The target is a pentapeptide repeat-containing protein from Nostocaceae.

Target sequence: MEAANLDNTNLSGANLRGAYMEGTELNDAILNGANLSGARGGQANFINASFVNTNLSGAEMYQCGFNGANFSHAILRDAFVNHSSFDGANFTNADLRSVEGFYNIRKAIFCNTIMPDGSIWYDSIGY

Starting nanobody, numbered sequentially rather than by an antibody scheme: QVQLQESGGGLVQPGGSLRLSCSASGSISSFFAIGWYRQALGKQRELVANIYRSGSIDYIDSVKGRFTISRDNAKNMVYLQMNSLKPEDTAVYFCNAKRADGDRGFSLQSYWGQGTQVTVSS

Backbone model:
Amino acid sequence: MEAANLDNTNLSGANLRGAYMEGTELNDAILNGANLSGARGGQANFINASFVNTNLSGAEMYQCGFNGANFSHAILRDAFVNHSSFDGANFTNADLRSVEGFYNIRKAIFCNTIMPDGSIWYDSIGY
Amino acid sequence: QVQLQESGGGLVQPGGSLRLSCSASGSISSFFAIGWYRQALGKQRELVANIYRSGSIDYIDSVKGRFTISRDNAKNMVYLQMNSLKPEDTAVYFCNAKRADGDRGFSLQSYWGQGTQVTVSS
Repeated sequence: MEAANLDNTNLSGANLRGAYMEGTELNDAILNGANLSGARGGQANFINASFVNTNLSGAEMYQCGFNGANFSHAILRDAFVNHSSFDGANFTNADLRSVEGFYNIRKAIFCNTIMPDGSIWYDSIGY
Repeated sequence: QVQLQESGGGLVQPGGSLRLSCSASGSISSFFAIGWYRQALGKQRELVANIYRSGSIDYIDSVKGRFTISRDNAKNMVYLQMNSLKPEDTAVYFCNAKRADGDRGFSLQSYWGQGTQVTVSS
């Protein structure tokens, strides 16, 4: 599935644990409730995708595009996201503990969000 | 430039136990993840267990409750205690370490040991 175009696909509840997804296009995809723990998705695109209640623990998502994505209630513990963009993404009730490389967050929404350092941001907008 | 050496594989009867060890040449506390993969004949290599830098541990479902991964940061050792072994656990087991060395820190570089054979006879 490497470098596939899966834009606008509904993958809700899918078991994608450890899936090899490098270069995959998943813009506007719905991954609600999916298990992406340990997925290897470097250089993939998820612009405006939905990750509501998605498990991304330990996912390797370097150089990905997540602008506008919805991570409400998502678990990203221990994910590697170096050089990925989260501009405008929604992290309401998300768990980001120990995420590495979480920096490109302009206009991202943080409401009851556990941040990478373990602190909780209750109502903030990222820069 | 990370060197990993496995030991502890062998032949065991169903229900038996083995303890795998992995010695690392670098500080294991600095790796994104260190753990074990396995590859059975004719199958793709699969994750068995990882320890992340945070200390969090992940197991595949088929080994939960039977296998225990641990580490000794002072000795740069990682261990896999394998109990209640089944014939389907037969595989070459590889130590794996991941560190952000690739592509100027953009990606994770994997380092692999040579593998150690575990055979569970019927």

All structures and changes in binding described here are computer predictions, not laboratory measurements.

## Round 1: Phe32→Asn/Ser107→Tyr

With Phe32→Asn/Ser107→Tyr, predicted affinity is lower than for the starting design, which remains the incumbent. Originally, the binder's Phe32 in CDR1 rests against target Asp78, Ala79 and Phe80, and its Ser107 in CDR3 against target Tyr62. The variant cannot be placed reliably, so its contacts are unknown and either change could be responsible.

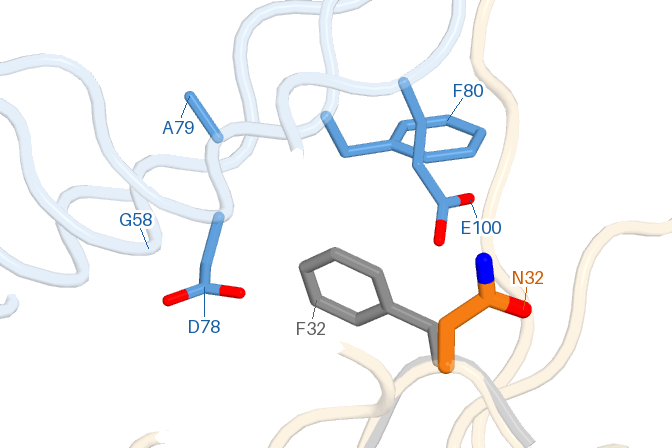
Phe32→Asn is overlaid on the earlier pose, with the old side chain gray, the new one orange, and target residues including Asp78, Ala79 and Phe80 blue. Here and below, any dashes link polar atoms that lie close in one sampled model; only those that persist from model to model count as bonds in the text.

## Round 2: Ser107→Gly

Ser107→Gly leaves predicted affinity about the same, and the incumbent stays. Where serine lies against target Tyr62, glycine only grazes Tyr62 and Phe80, and binder Gly105 loses its backbone hydrogen bond to target Asn82. Neither the serine's packing nor that bond seems essential.

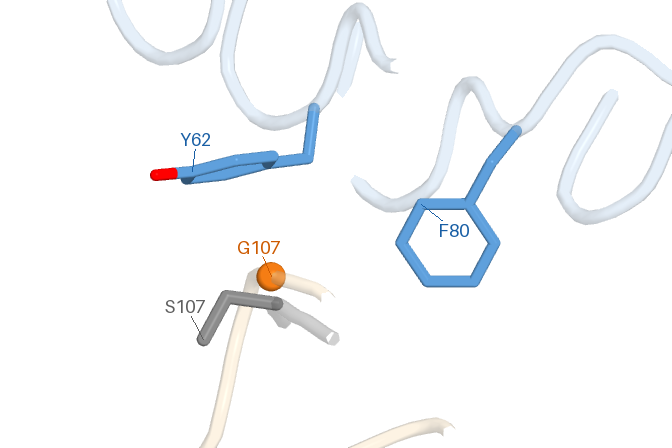
Ser107→Gly is shown beside target Tyr62 and Phe80.

## Round 3: Tyr52→Trp/Arg53→Gln

The CDR2 pair Tyr52→Trp/Arg53→Gln lowers predicted affinity and is dropped. In the incumbent, Tyr52 sits against target Gly58 and Asp78, while Arg53 forms a salt bridge with target Glu100. No dependable arrangement emerges for the variant. Glutamine lacks the charge for that bridge and tryptophan needs more room, but their effects cannot be separated here.

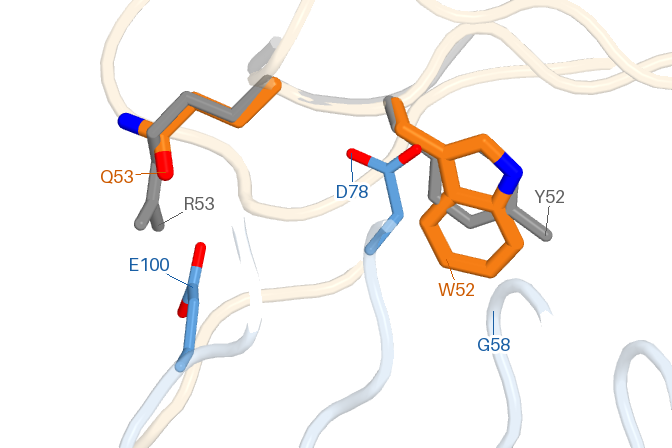
Tyr52→Trp/Arg53→Gln is overlaid on the earlier pose near target Gly58, Asp78 and Glu100.

## Round 4: Lys98→Arg/Ser107→Gly

For Lys98→Arg/Ser107→Gly, predicted affinity is higher, and both changes enter the new incumbent. In CDR3, Arg98 keeps lysine's salt bridge to target Glu60 and now packs against target Arg40, despite their like charges. Binder Tyr37 gains a hydrogen bond to that same arginine, while binder Ala100 and Gly105 lose their respective contacts with target Phe80 and Asn82.

Since Ser107→Gly alone makes little difference, Arg98 probably supplies the gain. Arginine's flat guanidinium group can stack on another, especially with an acid nearby, which may suit this spot.

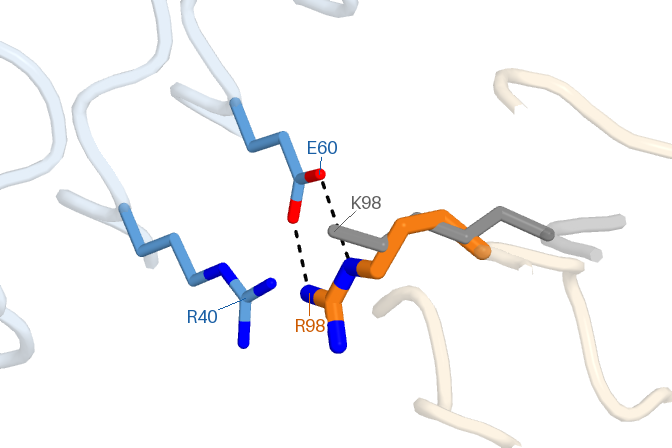
Lys98→Arg appears with target Arg40 and Glu60.

## Round 5: Phe32→Trp/Ser54→Arg

Phe32→Trp/Ser54→Arg gives far lower predicted affinity and is discarded. The incumbent's Phe32 contacts a broad target patch of Gly58, Glu60, Asp78, Ala79, Phe80 and Glu100, and its Ser54 hydrogen-bonds to target Asp78. Both replacements are larger, so crowding around Asp78 is plausible, although the variant's placement is too uncertain to show it.

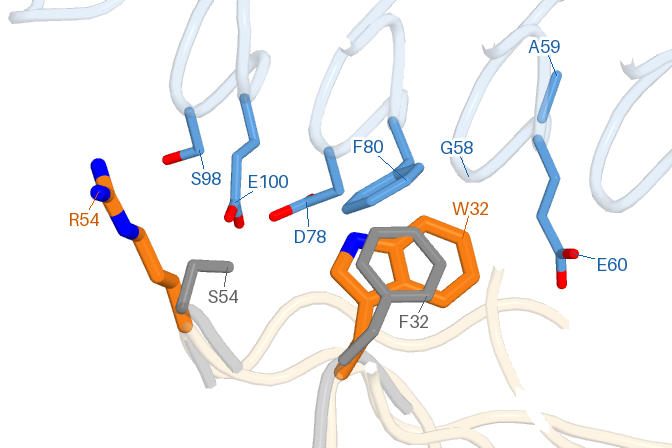
Phe32→Trp/Ser54→Arg is drawn among target residues including Glu60, Asp78, Phe80 and Glu100.

## Round 6: Ser110→Ala

After Ser110→Ala, predicted affinity is essentially unchanged, so serine stays. This CDR3 residue only brushes target Arg40, and alanine makes no consistent contact with the target. The hydroxyl apparently contributes little.

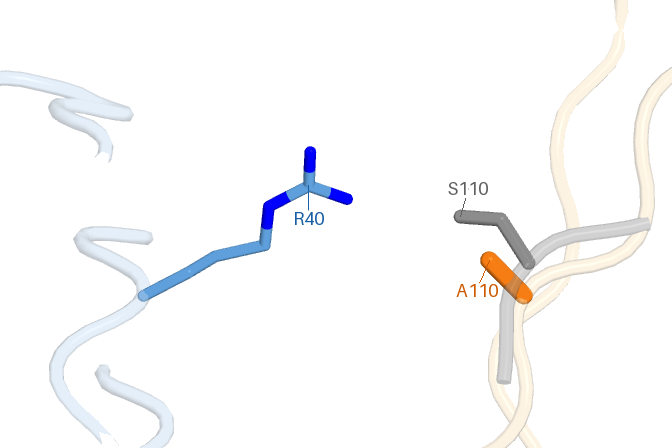
Ser110→Ala is shown with target Arg40.

## Round 7: Phe32→Ser/Tyr59→Gly

Combining Phe32→Ser/Tyr59→Gly lowers predicted affinity, and the incumbent holds. The variant has no trustworthy pose. Serine is too small to cover the target patch around Phe80 as phenylalanine does. Binder Tyr59 makes a backbone hydrogen bond to target Arg17, which glycine could keep in principle, but glycine may also loosen the strand. Either effect might matter.

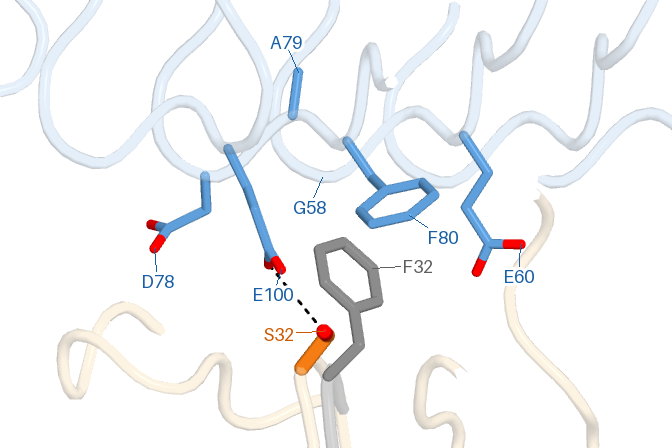
Phe32→Ser appears with target Gly58, Glu60, Asp78, Ala79, Phe80 and Glu100.

## Round 8: Phe32→Leu/Tyr52→Trp

With Phe32→Leu/Tyr52→Trp, predicted affinity is much lower, and neither change is kept. The incumbent's Phe32 and Tyr52 both lean on target Gly58 and Asp78, so the pair reshapes one shared surface. A poorer fit is a reasonable guess, but there are no reliable new contacts to confirm it or to single out one change.

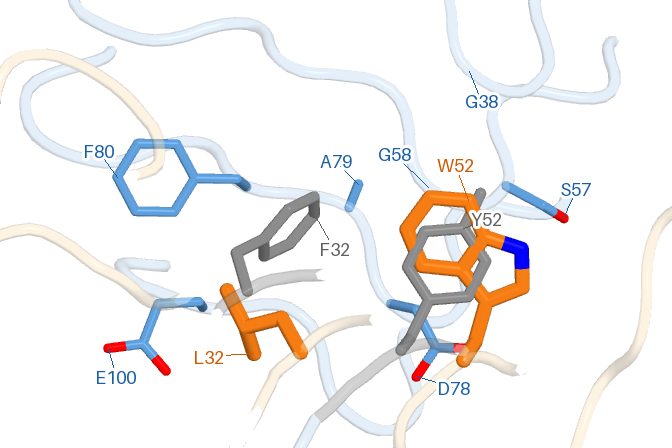
Phe32→Leu/Tyr52→Trp is drawn near target residues including Gly58, Asp78 and Phe80.

## Round 9: Ser56→Thr

Ser56→Thr makes no appreciable difference to predicted affinity and is not adopted. Both side chains offer a hydroxyl from CDR2, and both hydrogen-bond to target Asp78. Threonine's extra methyl group appears to be tolerated without adding anything.

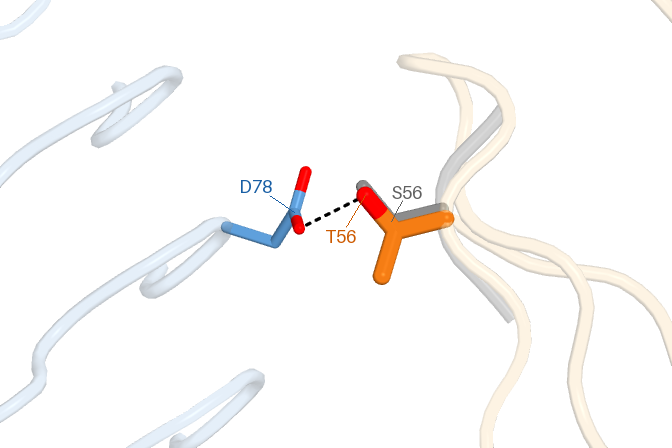
Ser56→Thr is shown beside target Asp78.

## Round 10: Phe106→Met

Phe106→Met leaves predicted affinity level with the incumbent, which keeps its phenylalanine. Methionine lies against the same target residues, Gln63 and His83. A flexible hydrophobic chain can apparently stand in for the aromatic ring at this CDR3 position.

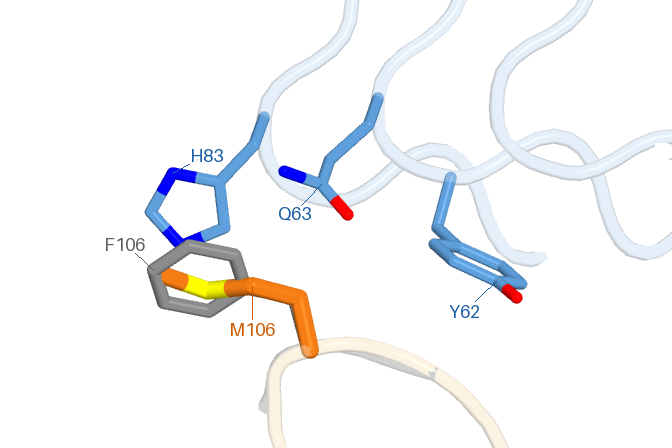
Phe106→Met appears with target Tyr62, Gln63 and His83.

## Round 11: Phe32→Tyr

For Phe32→Tyr, predicted affinity is lower, and the change is set aside. Tyrosine hydrogen-bonds to the backbone of target Gly58 and Asp78, and binder Ser56 gains a bond to target Arg77. However, phenylalanine's broad packing narrows to target Glu60 and Phe80. The new bonds may not repay that loss and the cost of taking a hydroxyl out of water.

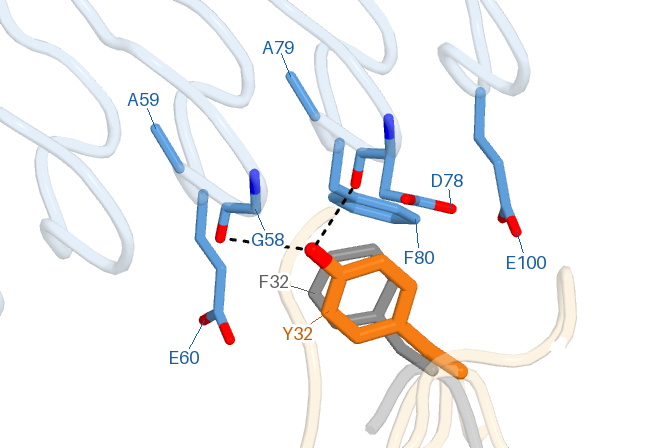
Phe32→Tyr is drawn among target residues including Gly58, Glu60, Asp78 and Phe80.

## Round 12: Arg53→Ala

Arg53→Ala sends predicted affinity far lower, so arginine stays. Alanine cannot make the salt bridge to target Glu100, and the model no longer settles on a convincing complex. Because this change comes alone, it shows that the prediction depends heavily on binder Arg53, probably through that charge pair. The same loss may contribute in round 3.

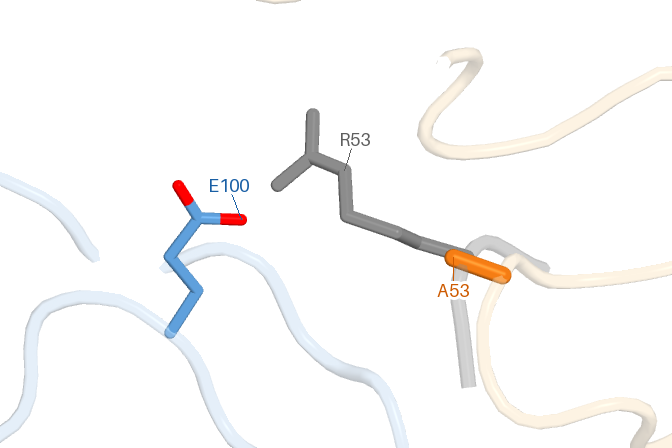
Arg53→Ala is shown with target Glu100.

## Round 13: Tyr59→Ile/Ser110→Asp

Tyr59→Ile/Ser110→Asp yields higher predicted affinity and becomes the incumbent. Binder Asp110 turns serine's glancing contact with target Arg40 into a salt bridge, perhaps also offsetting the positive charge of binder Arg98 nearby.

Binder Ile59 loses tyrosine's backbone bond to target Arg17 and scarcely reaches it. Instead, the binder's framework residues Leu47 and Val48 make backbone hydrogen bonds to Arg17, with Leu47 also packing against it. Both sites gain contacts, so neither change can claim the credit alone.

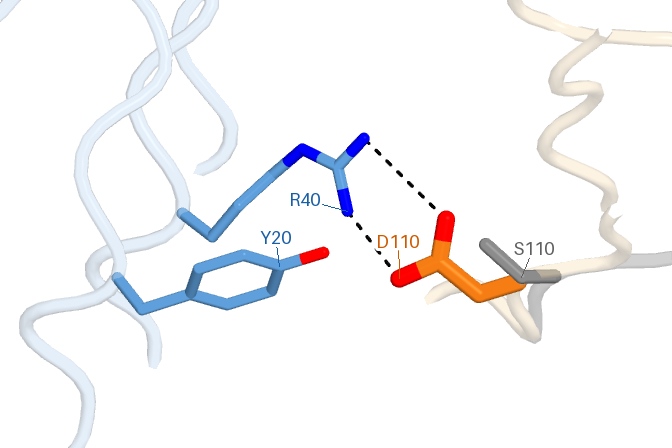
Ser110→Asp appears with target Tyr20 and Arg40.

## Round 14: Asp58→Glu/Leu108→Val

After Asp58→Glu/Leu108→Val, predicted affinity is far lower, and the incumbent stands. Binder Glu58 preserves the salt bridge to target Arg17 and adds a hydrogen bond and packing with target Ser37. Binder Val108 still touches target Glu60 and Phe80 and adds Tyr62, but lacks leucine's backbone hydrogen bond to Glu60.

Elsewhere, binder Ala100 gains contact with target Phe80, while binder Phe32 picks up target Glu60 and loses Asp78, Ala79 and Glu100. This suggests that two chemically conservative changes can together unsettle the central packing.

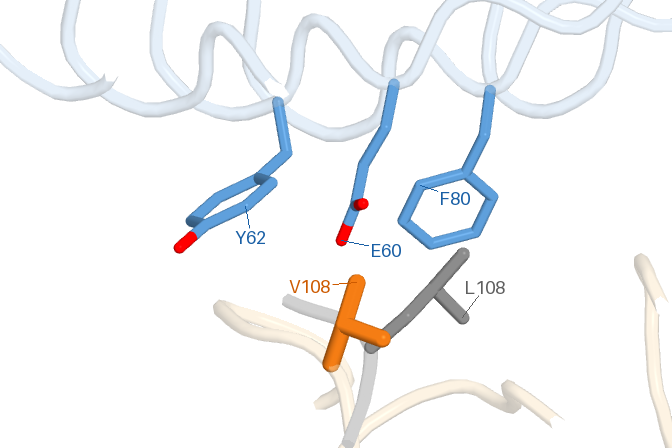
Leu108→Val is drawn beside target Glu60, Tyr62 and Phe80.

## Round 15: Phe106→Trp

Phe106→Trp lowers predicted affinity and is not carried forward. Tryptophan retains the packing against target Gln63 and His83 and adds a hydrogen bond to His83. Yet binder Leu47 and Val48 lose their contacts with target Arg17. The larger ring may shift the whole nanobody in a way that phenylalanine and methionine do not.

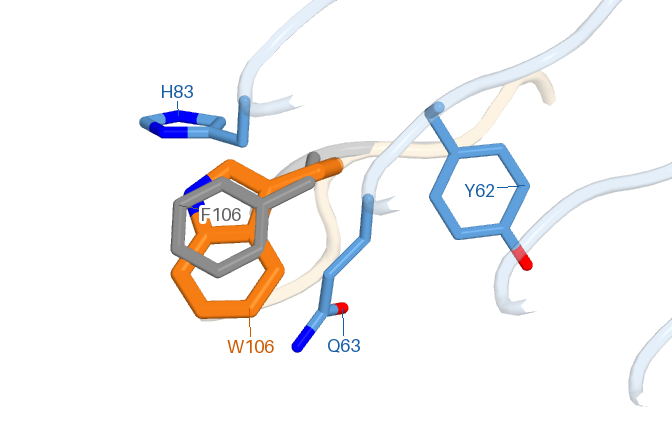
Phe106→Trp is shown with target Tyr62, Gln63 and His83.

## Round 16: Arg98→Glu/Gly107→Phe

With Arg98→Glu/Gly107→Phe, predicted affinity is much lower, and the pair is rejected. The variant's position on the target is unresolved. Glutamate might attract target Arg40, but it replaces the salt bridge to target Glu60 with likely repulsion. Phenylalanine adds bulk where glycine only skims target Glu60, Tyr62 and Phe80. Either change could explain the drop.

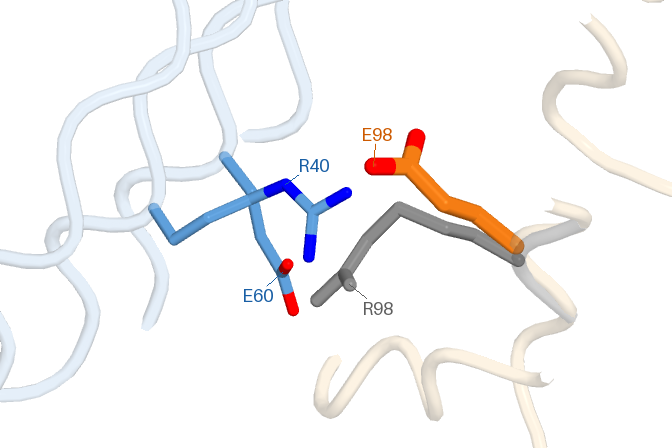
Arg98→Glu is overlaid on the earlier pose near target Arg40 and Glu60.

## Round 17: Phe32→His

Phe32→His keeps predicted affinity roughly steady, and the incumbent is retained. Histidine gives up much of phenylalanine's packing but stays against target Phe80 and hydrogen-bonds to the backbone of target Asp78. The trade seems about even. The contacts alone do not explain why tyrosine, making a similar trade, fares worse.

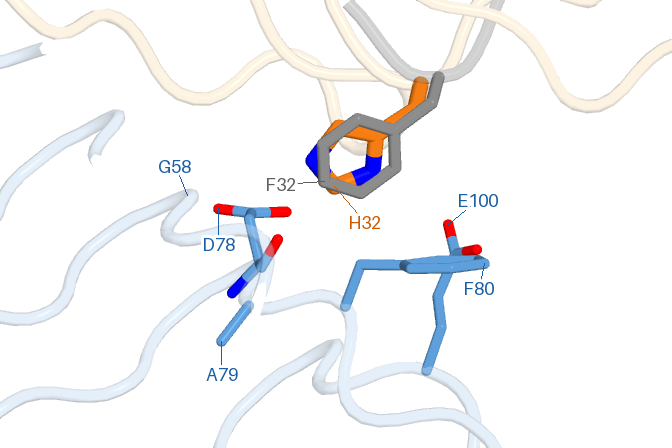
Phe32→His appears with target Gly58, Asp78, Ala79, Phe80 and Glu100.

## Round 18: Phe32→Arg

For Phe32→Arg, predicted affinity is higher, and the change is kept. Like histidine, arginine exchanges broad packing for contact with target Phe80 and a hydrogen bond to the backbone of target Asp78. It also forms salt bridges with target Glu60 and Glu100, although binder Leu108 loses its backbone bond to Glu60. Reach and positive charge probably make the difference, since no other residue tried here offers both.

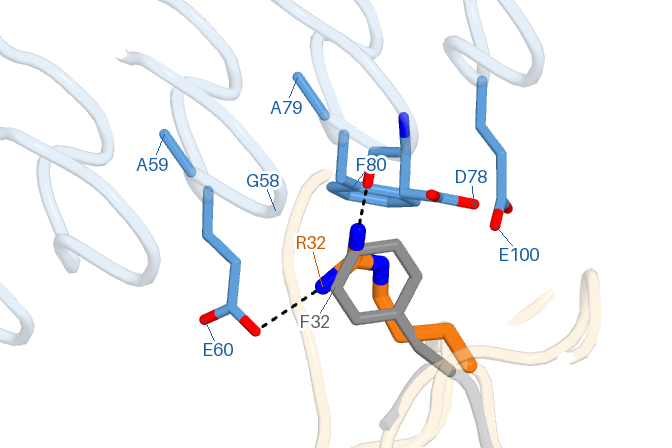
Phe32→Arg is drawn among target residues including Glu60, Asp78, Phe80 and Glu100.

## The resulting design

The best design overall carries Phe32→Arg/Tyr59→Ile/Lys98→Arg/Ser107→Gly/Ser110→Asp. Its predicted affinity is far higher than the starting nanobody's, though confidence in the modelled interface is only moderate.

Final sequence: QVQLQESGGGLVQPGGSLRLSCSASGSISSFRAIGWYRQALGKQRELVANIYRSGSIDIIDSVKGRFTISRDNAKNMVYLQMNSLKPEDTAVYFCNARRADGDRGFGLQDYWGQGTQVTVSS

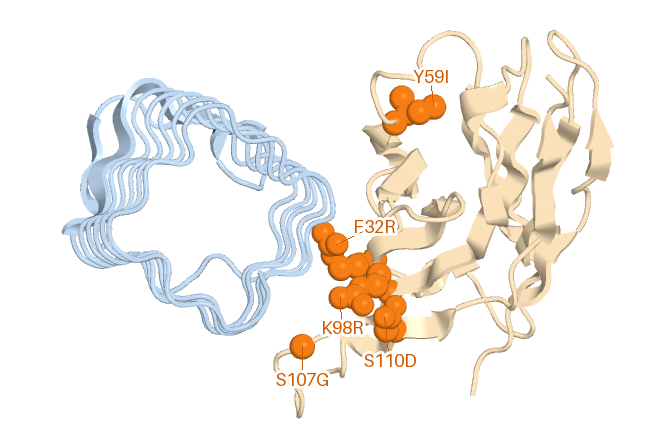
The whole final complex shows the target in pale blue, the binder in pale orange, and side chains that differ from the start as orange spheres.

## What this target wants

The predictions favor a binder that matches the charges on the target's loops. Arginines at binder positions 32, 53 and 98 engage target Glu60 and Glu100, while aspartates at binder positions 58 and 110 pair with target Arg17 and Arg40, respectively. The evidence is most direct for positions 32 and 53, each changed alone.

Around these pairs, the favored binder keeps small hydroxyl side chains at 54 and 56 for target Asp78, tyrosine at 52 against target Gly58 and Asp78, and leucine at 108 against target Glu60 and Phe80. Phenylalanine or methionine serves at binder position 106, and glycine or serine at 107. The framework also takes part, meeting target Arg17 and Arg40.

The predictions argue against stripping binder position 53 of its arginine, or placing tyrosine at 32 or tryptophan at 106. Extra bulk at 52, 54 or 107, an acid at 98, and Asp58→Glu/Leu108→Val also look unfavorable, though only paired changes support this. An added hydrogen bond is worth judging by the whole interface, because predicted affinity can fall when other contacts are lost in exchange.